The target was a bacterial SET domain-containing protein-lysine N-methyltransferase.

Target sequence: MKTMVQNSSIHGRGLFSSTEIKEGEHIGTFEGIPAKRNNKYILWLEEEKGLIPYRIINEMKYANHSTSPNAELDGLNMFATKRIFIGEEITFHYGSDWS

Starting nanobody, numbered sequentially rather than by an antibody scheme: QVQLVESGGGSVQAGGSLRLSCAASGSDFSEYNVGWFRQAPGKEREGVAALITIDGSTYYANSVKGRFTVSLDNAKNTVYLQMNSLKPEDTALYYCAATENYFLHGFKAEFFDYWGQGTQVTVSA

Predicted starting complex, target first:
């Protein structure tokens, strides 16, 4: 287990590193099931059929947003964009399709 | 469940200003990400501005950037849209929308669960 859930200084609970994580290393995978409605832990994924909502059911859902993150998503997989020290909060940019 | 009521719409001449309000009841806005949308006659609903309450980040459609400002007053449980330098093309029905989704990342209406009834803004040349 590379991650743990703790109280966050950013918001609520957060996802934290339990090991040292190297730049480019796989941190974890969002586990989701198709959902009919929006709620707190829905990831909207663009697929060939359009935007599909997935309810995230594992601890990855606690990863908080940052404008200066240390991780990024590729699909449902999260990767470190820089070295992450033990006990450091793991964050990603939720996205900015605002145009 | 949160209920949203917009106010502050009206008629104004081009170059003028209006401030829209979106008052929430049933829950605090601090629990939600908020968006403003608008729909002009014969056009599809479009995103205007958004406020990410976790970190206070704000986002704007290119057509309003630099003219509109979204803000939150937690004490009044109210989100504002300050609209300056208004143009006739800003004429529309303006909606406040909210979602508890933490992963909000764009102006898709599908991302928002709670909607107000709208307030009309009319900008004359």
């Amino acid at each position: 287990m590379k991650t743990m859930v703790q109280n966050s200084s950013i918001h609520g609970r957060g996802l934290f590193s339990s090991t040292e994580i190297k730049e480019g290393e796989h941190i974890g995978t969002f586990e989701g099931i198709p959902a009919k409605r929006n709620n707190k832990y829905i990831l909207w994924l663009e697929e060939e059929k359009g935007l599909i909502p997935y309810r995230i059911i594992n601890e990855m859902k606690y990863a908080n947003h940052s404008t200066s993150p240390n991780a990024e998503l590729d699909g449902l997989n999260m990767f470190a964009t820089k070295r992450i020290f033990i006990g450091e909060e793991i964050t990603f940019h939720y996205g900015s399709d605002w145009s | 469940q949160v209920q949203l009521v917009e106010s502050g719409g009206g008629s104004v001449q081009a170059g003028g200003s209006l401030r829209l309000s979106c008052a929430a009841s049933g829950s605090d806005f601090s629990e939600y990400n908020v968006g403003w949308f608008r729909q002009a006659p014969g056009k599809e609903r479009e995103g205007v501005a958004a406020l990410i309450t976790i970190d206070g980040s704000t986002y704007y459609a290119n057509s309003v950037k630099g003219r509109f400002t979204v803000s939150l007053d937690n004490a009044k449980n109210t989100v504002y849209l300050q609209m300056n330098s208004l143009k006739p093309e800003d004429t529309a029905l303006y909606y406040c929308a909210a979602t508890e989704n933490y992963f909000l990342h764009g102006f898709k209406a599908e991302f928002f669960d709670y909607w107000g009834q709208g307030t009309q803004v009319t900008v004359s040349a």

All structures and binding outcomes described here were predicted by computation, and none was measured in an assay.

Step 1 made the edits H105→G/G106→Y in the binder's CDR3. H105 had rested against target W44, while G106 had grazed target D97 and W98. The pair ranked worse than the starting sequence and was dropped. No reliable pose emerged, so the cause was uncertain, though losing the histidine ring or crowding position 106 could have contributed.

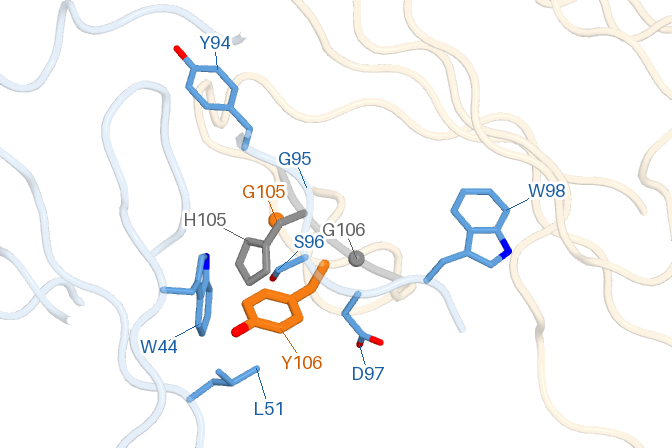
H105→G/G106→Y near target W44, D97 and W98, with old side chains in gray, new ones in orange and target residues in blue. Only one of the repeated predictions is pictured each time, with dashes for its possible hydrogen bonds; the description keeps to bonds found in a majority of the models.

Step 2 tried Y59→G/F112→L. In CDR2, Y59 had leaned on target W98, and in CDR3, F112 had only brushed target N38. The predicted effect was negative, and the parent sequence stayed. G59 hardly reached W98, and L112 had no stable partner. Binder L104 and E110 also lost their packing on target W98 and W44, respectively, suggesting that poorer coverage of these tryptophans was costly.

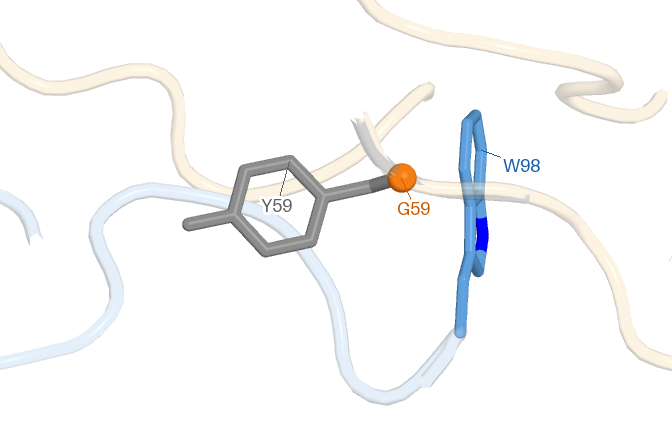
Y59→G beside target W98, with the old binder laid onto the new pose.

Step 3 introduced H105→Q/E110→I at CDR3 positions that both lay against target W44. The change was computed to be favorable and became the parent sequence. Q105 packed on target W44 and Y94, hydrogen-bonded to the W44 backbone, and paired its own backbone with target S96 and D97. I110 kept the W44 contact and made a backbone hydrogen bond to target N38, although binder T99 and N101 lost their bonds to that residue. An amide suits exposed backbone, and isoleucine probably suited the indole ring better than a carboxylate did, but either edit could have driven the gain.

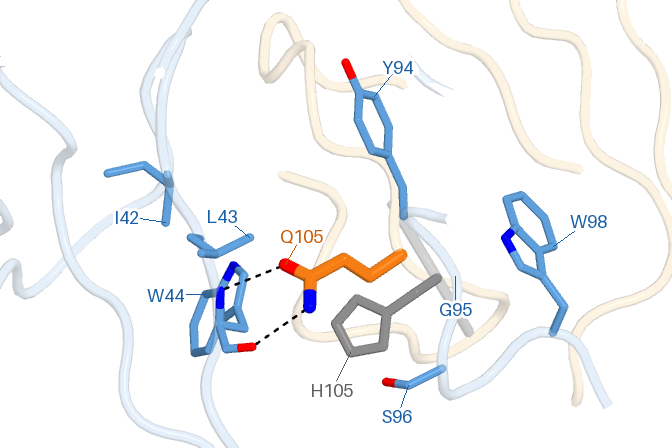
H105→Q among target W44, Y94, G95 and S96.

Step 4 tested G106→F/F112→Q. G106 had lightly touched target G95, D97 and W98, as F112 had target N38. The variant ranked far worse and was discarded. It could not be placed on the target with confidence, possibly because the loop had no room for a ring at 106.

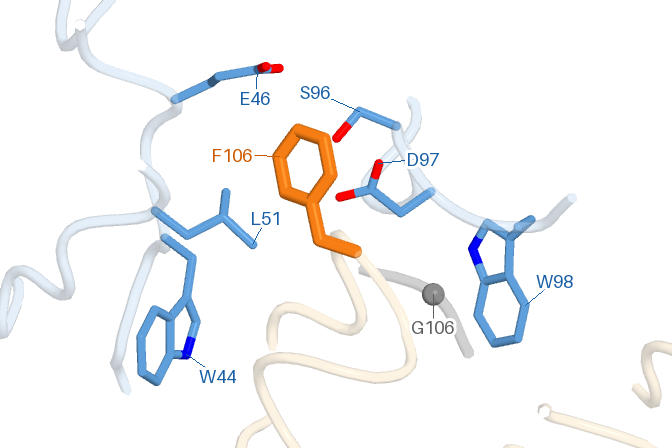
G106→F near target W44, D97 and W98, with the variant laid onto the earlier design's pose.

Step 5 combined Y102→R/G106→P. In CDR3, Y102 had packed against target H11 and Y41 and shared a backbone hydrogen bond with target K40, while G106 had skimmed target G95, D97 and W98. The edits were predicted to be very harmful and were not kept. R102 held H11 and K40 but left Y41, and P106 only grazed W98. Binder Q105 lost its backbone bonds to target S96 and D97, perhaps because the neighboring proline restricted the loop's shape.

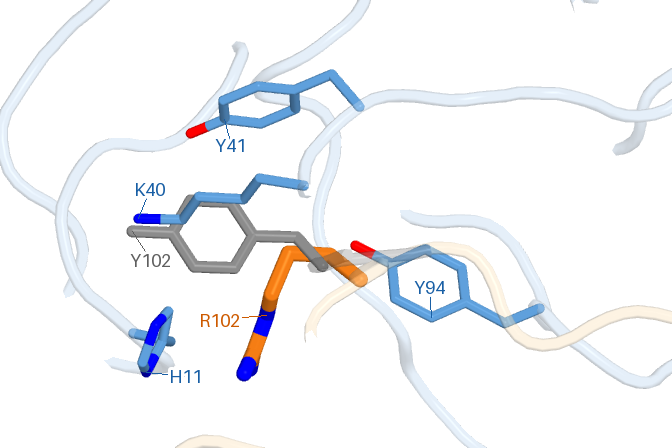
Y102→R beside target H11, K40 and Y41.

Step 6 made A50→H/I110→T. A50, in CDR2, had sat against target W98, and I110 had contacted target W44 and N38. This was computed to be unfavorable, leaving the parent sequence in place. H50 scarcely met W98, and T110 kept W44 but lost the N38 bond. Binder Q105 and F107 also lost their backbone bonds to target D97. Histidine may have been too bulky, or threonine a poorer nonpolar partner.

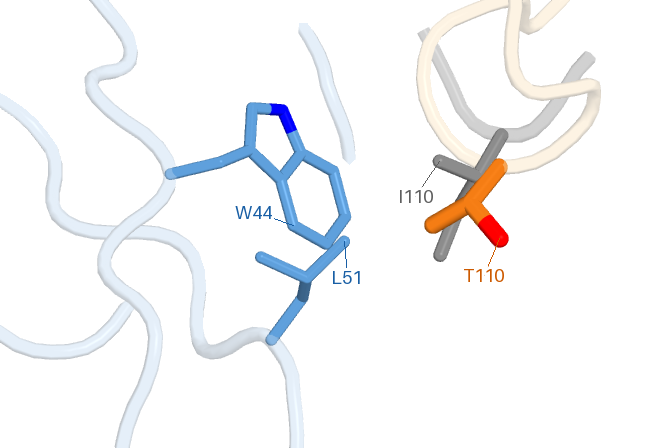
I110→T next to target W44 and L51.

Step 7 tried N101→S/Y102→K. N101 had packed on target I42 and bonded to its backbone, and Y102 had contacted target H11, K40 and Y41. The pair was predicted to be harmless but no help, and was not carried forward. S101 preserved the I42 contacts, while K102 hydrogen-bonded to target N64 and the backbones of target K61 and Y62. These gains may have been offset by the loss of backbone bonds from binder Q105 and F107 to target D97.

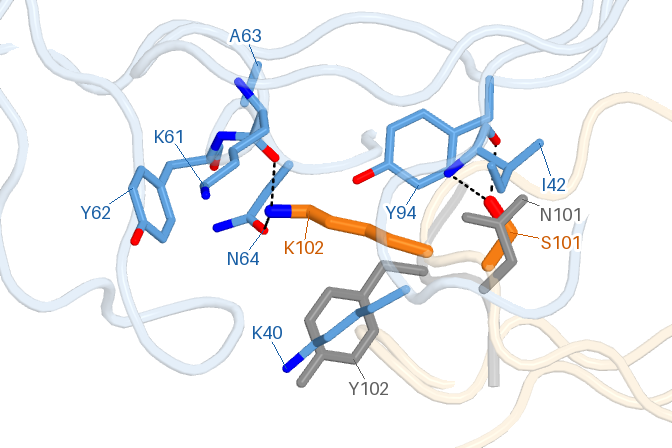
N101→S/Y102→K with target I42, K61, Y62 and N64.

Step 8 introduced N101→Y/F111→Y. N101 had bonded to the target I42 backbone, while F111, also in CDR3, had covered target W44 and L51 and bonded through its backbone to target N38. The predicted effect was strongly negative, and the parent sequence stood. Y101 spread over target N38, N39, I42 and W44 without the I42 backbone bond, and Y111 exchanged its N38 bond for one to target D97. A large ring plausibly fitted poorly where a small polar side chain had reached the backbone.

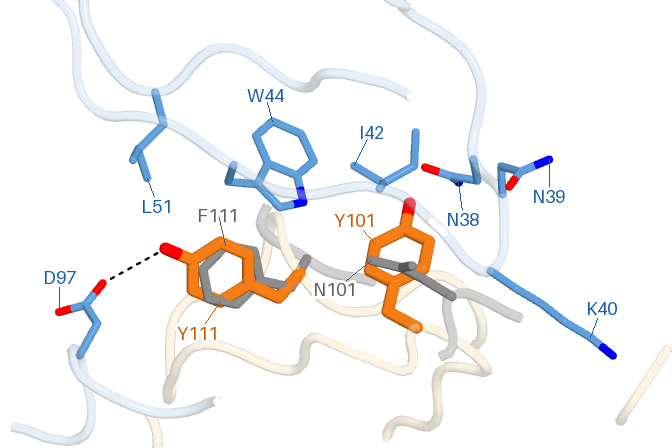
N101→Y/F111→Y among target N38, I42, W44, L51 and D97.

Step 9 tested L104→I/G106→K. L104 had rested on target W98, which G106 had touched only lightly. The result ranked far worse and was set aside. I104 still met W98, and K106 made only glancing contacts, but binder Q105 and F107 lost their backbone bonds to target D97. Branching near the backbone at 104, or the loss of glycine's flexibility, may have distorted the loop.

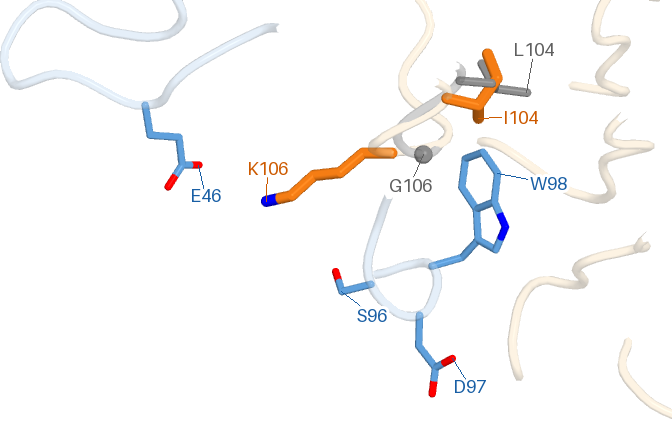
L104→I/G106→K near target E46, S96, D97 and W98.

Step 10 made F103→D/F111→Y. F103 had nestled among target Y41, I42, L43, K61, F92 and Y94, and F111 had lain on target W44 and L51. Computed to be highly unfavorable, the variant was dropped. There was no dependable pose to inspect, but placing a charged aspartate in a largely hydrophobic pocket was a likely cause.

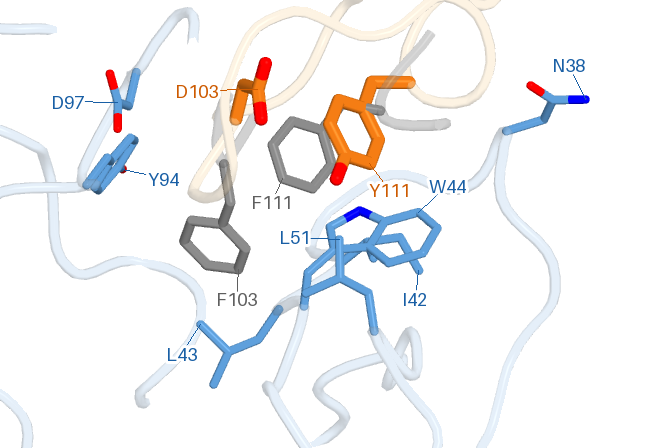
F103→D/F111→Y with target I42, L43, W44, L51 and Y94.

Step 11 paired Y102→I/F111→Y. Y102 had leaned on target H11 and Y41, and F111 on target W44 and L51. The pair was predicted to be helpful and entered the parent sequence. I102 packed on target K40 and Y41 and retained the K40 backbone bond, Y111 kept the phenylalanine's contacts, and binder N101 regained its bond to target N38. These modest changes did not clearly explain the gain. They did suggest that Y111 was tolerated, and that its partner edits had caused the trouble in steps 8 and 10.

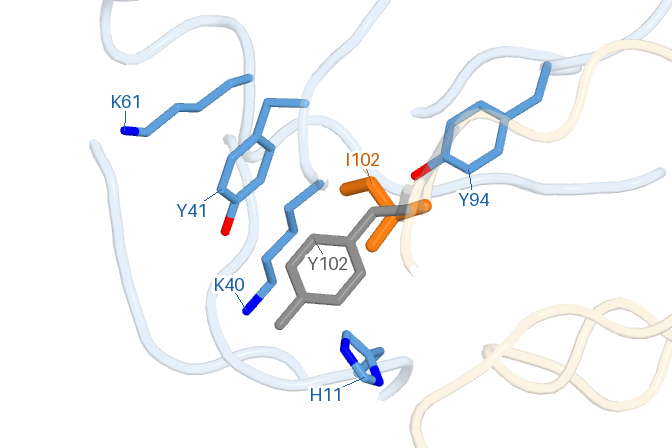
Y102→I beside target H11, K40 and Y41.

Step 12 tried I102→K/F107→L. I102 had contacted target K40 and Y41, while F107 had packed on target W98 and paired its backbone with target D97. The variant ranked about the same, so the parent sequence was retained. K102 reached target Y62 and Y94 and bonded to target N64, and L107 preserved the old contacts. However, binder I52 lost its packing on target H65, and binder Y59 let go of target H93, which may have canceled any benefit.

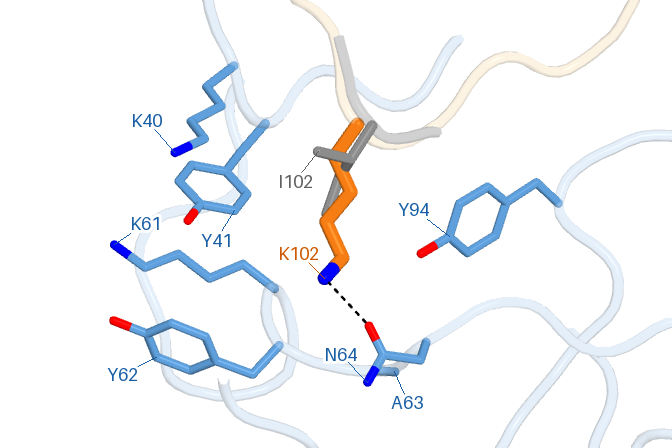
I102→K among target Y41, Y62, N64 and Y94.

Step 13 combined I102→K/A109→V. I102 had lain against target K40 and Y41, whereas A109 in CDR3 had made no lasting target contact. The predicted effect was positive, and both edits were carried forward. K102 packed on target Y41 and Y94 and hydrogen-bonded to target N64 and the backbones of target K61 and Y62. Lysine seemed well matched, with a long chain for the rings and an amino group for the oxygens beyond. V109 found no steady partner, but it may have helped indirectly, since K102 had brought no net gain in other pairings.

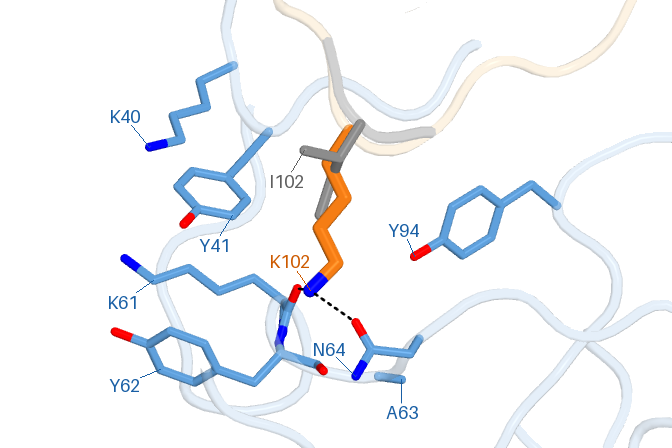
I102→K with target Y41, K61, Y62, N64 and Y94.

Step 14 introduced F107→S/D113→N in CDR3. F107 had engaged target D97 and W98, and D113 had packed on and hydrogen-bonded to target N38. This was predicted to be severely harmful and was not kept. Neither new residue held a stable contact, the pose shifted, and binder L104 came off target W98. Loss of the aromatic ring, the N38 bond or both probably unseated the loop.

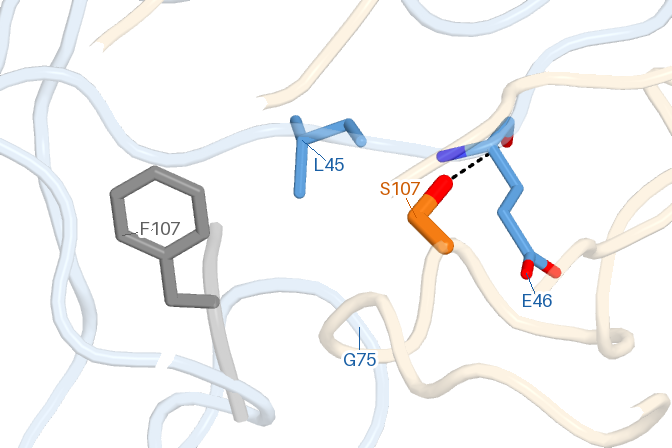
F107→S with target L45, E46 and G75, the old binder laid onto the new pose.

Step 15 tested G106→I/F107→K. G106 had brushed target D97 and W98, while F107 had bonded to the former and packed on the latter. The variant ranked far below the parent sequence and was discarded. I106 made only faint contacts, and K107 reached W98 but lacked the D97 backbone bond. Binder L104 also lost W98, consistent with a turn that needed glycine followed by a hydrophobic residue.

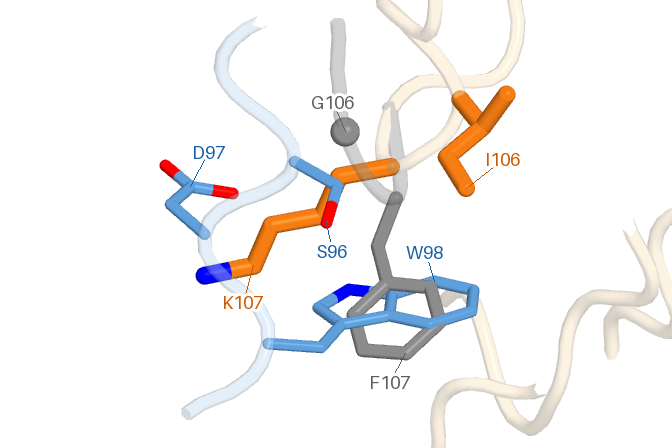
G106→I/F107→K beside target S96, D97 and W98.

Step 16 made L104→M/F107→R, replacing residues that had both pressed against target W98. The predicted effect was strongly negative, and neither edit was retained. The pose was too uncertain to give contacts, but a charged side chain at 107 may again have disturbed the nonpolar cluster around W98.

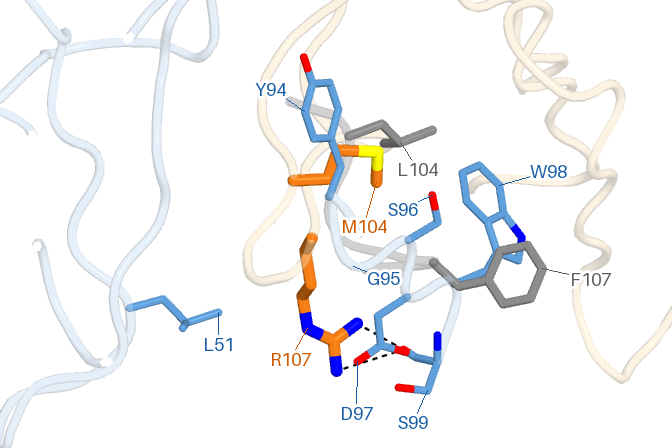
L104→M/F107→R near target Y94, D97 and W98.

Step 17 tried K102→Y/K108→R. K102 had bonded to target K40, K61, Y62 and N64, and K108 in CDR3 had lain against target L51 and D97. The pair was computed to be unfavorable and was dropped. R108 added a salt bridge to D97, while Y102 returned to target H11 and kept only the K40 hydrogen bond. The salt bridge apparently did not make up for the lysine's lost bonds.

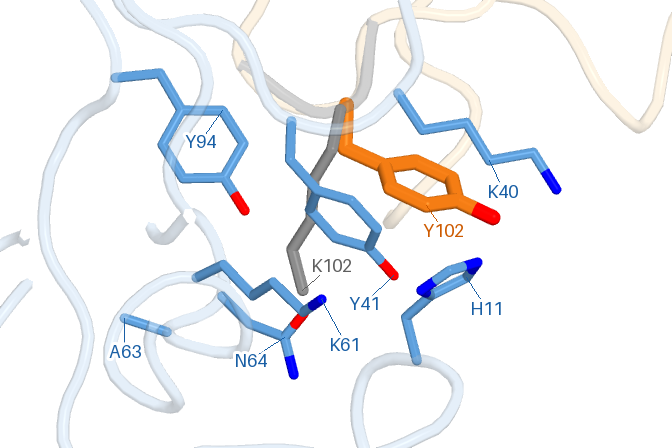
K102→Y among target H11, K40, Y41 and N64.

The best design came from step 13 and ranked far better than the start, with a confidently predicted interface. It carried Y102→K/H105→Q/A109→V/E110→I/F111→Y.

Final sequence: QVQLVESGGGSVQAGGSLRLSCAASGSDFSEYNVGWFRQAPGKEREGVAALITIDGSTYYANSVKGRFTVSLDNAKNTVYLQMNSLKPEDTALYYCAATENKFLQGFKVIYFDYWGQGTQVTVSA

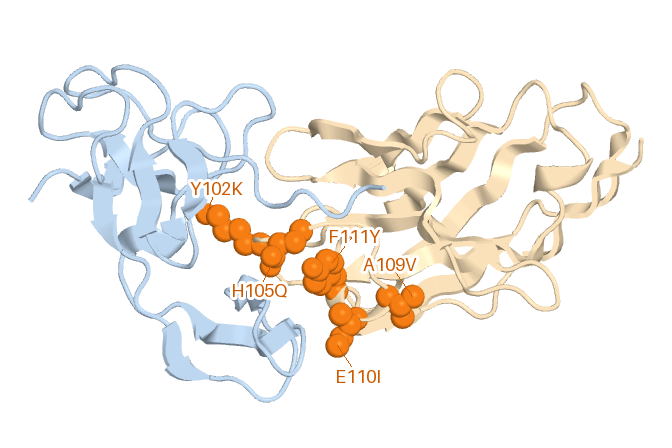
The whole final complex, with the target in pale blue, the binder in pale orange and side chains that differ from the start as orange spheres.

Because edits came in pairs, preferences at single positions remained inferences. The predictions favored an interface carried by CDR3, with aromatic F103 in the pocket around target Y41, L43, F92 and Y94. Binder L104 and a hydrophobic residue at 107 covered target W98, supported by A50 and Y59 from CDR2, while binder I110 and Y111 covered target W44. Polar side chains were favored where they reached target backbone: a small one at 101 for I42, lysine at 102 for K61 and Y62, and glutamine at 105 for W44. The predictions argued against replacing binder G106, adding bulk at 50 or 101, stripping the ring from 59, or putting polar or charged residues at 103 or 107. No variant that lost the backbone pairing with target D97 ranked better.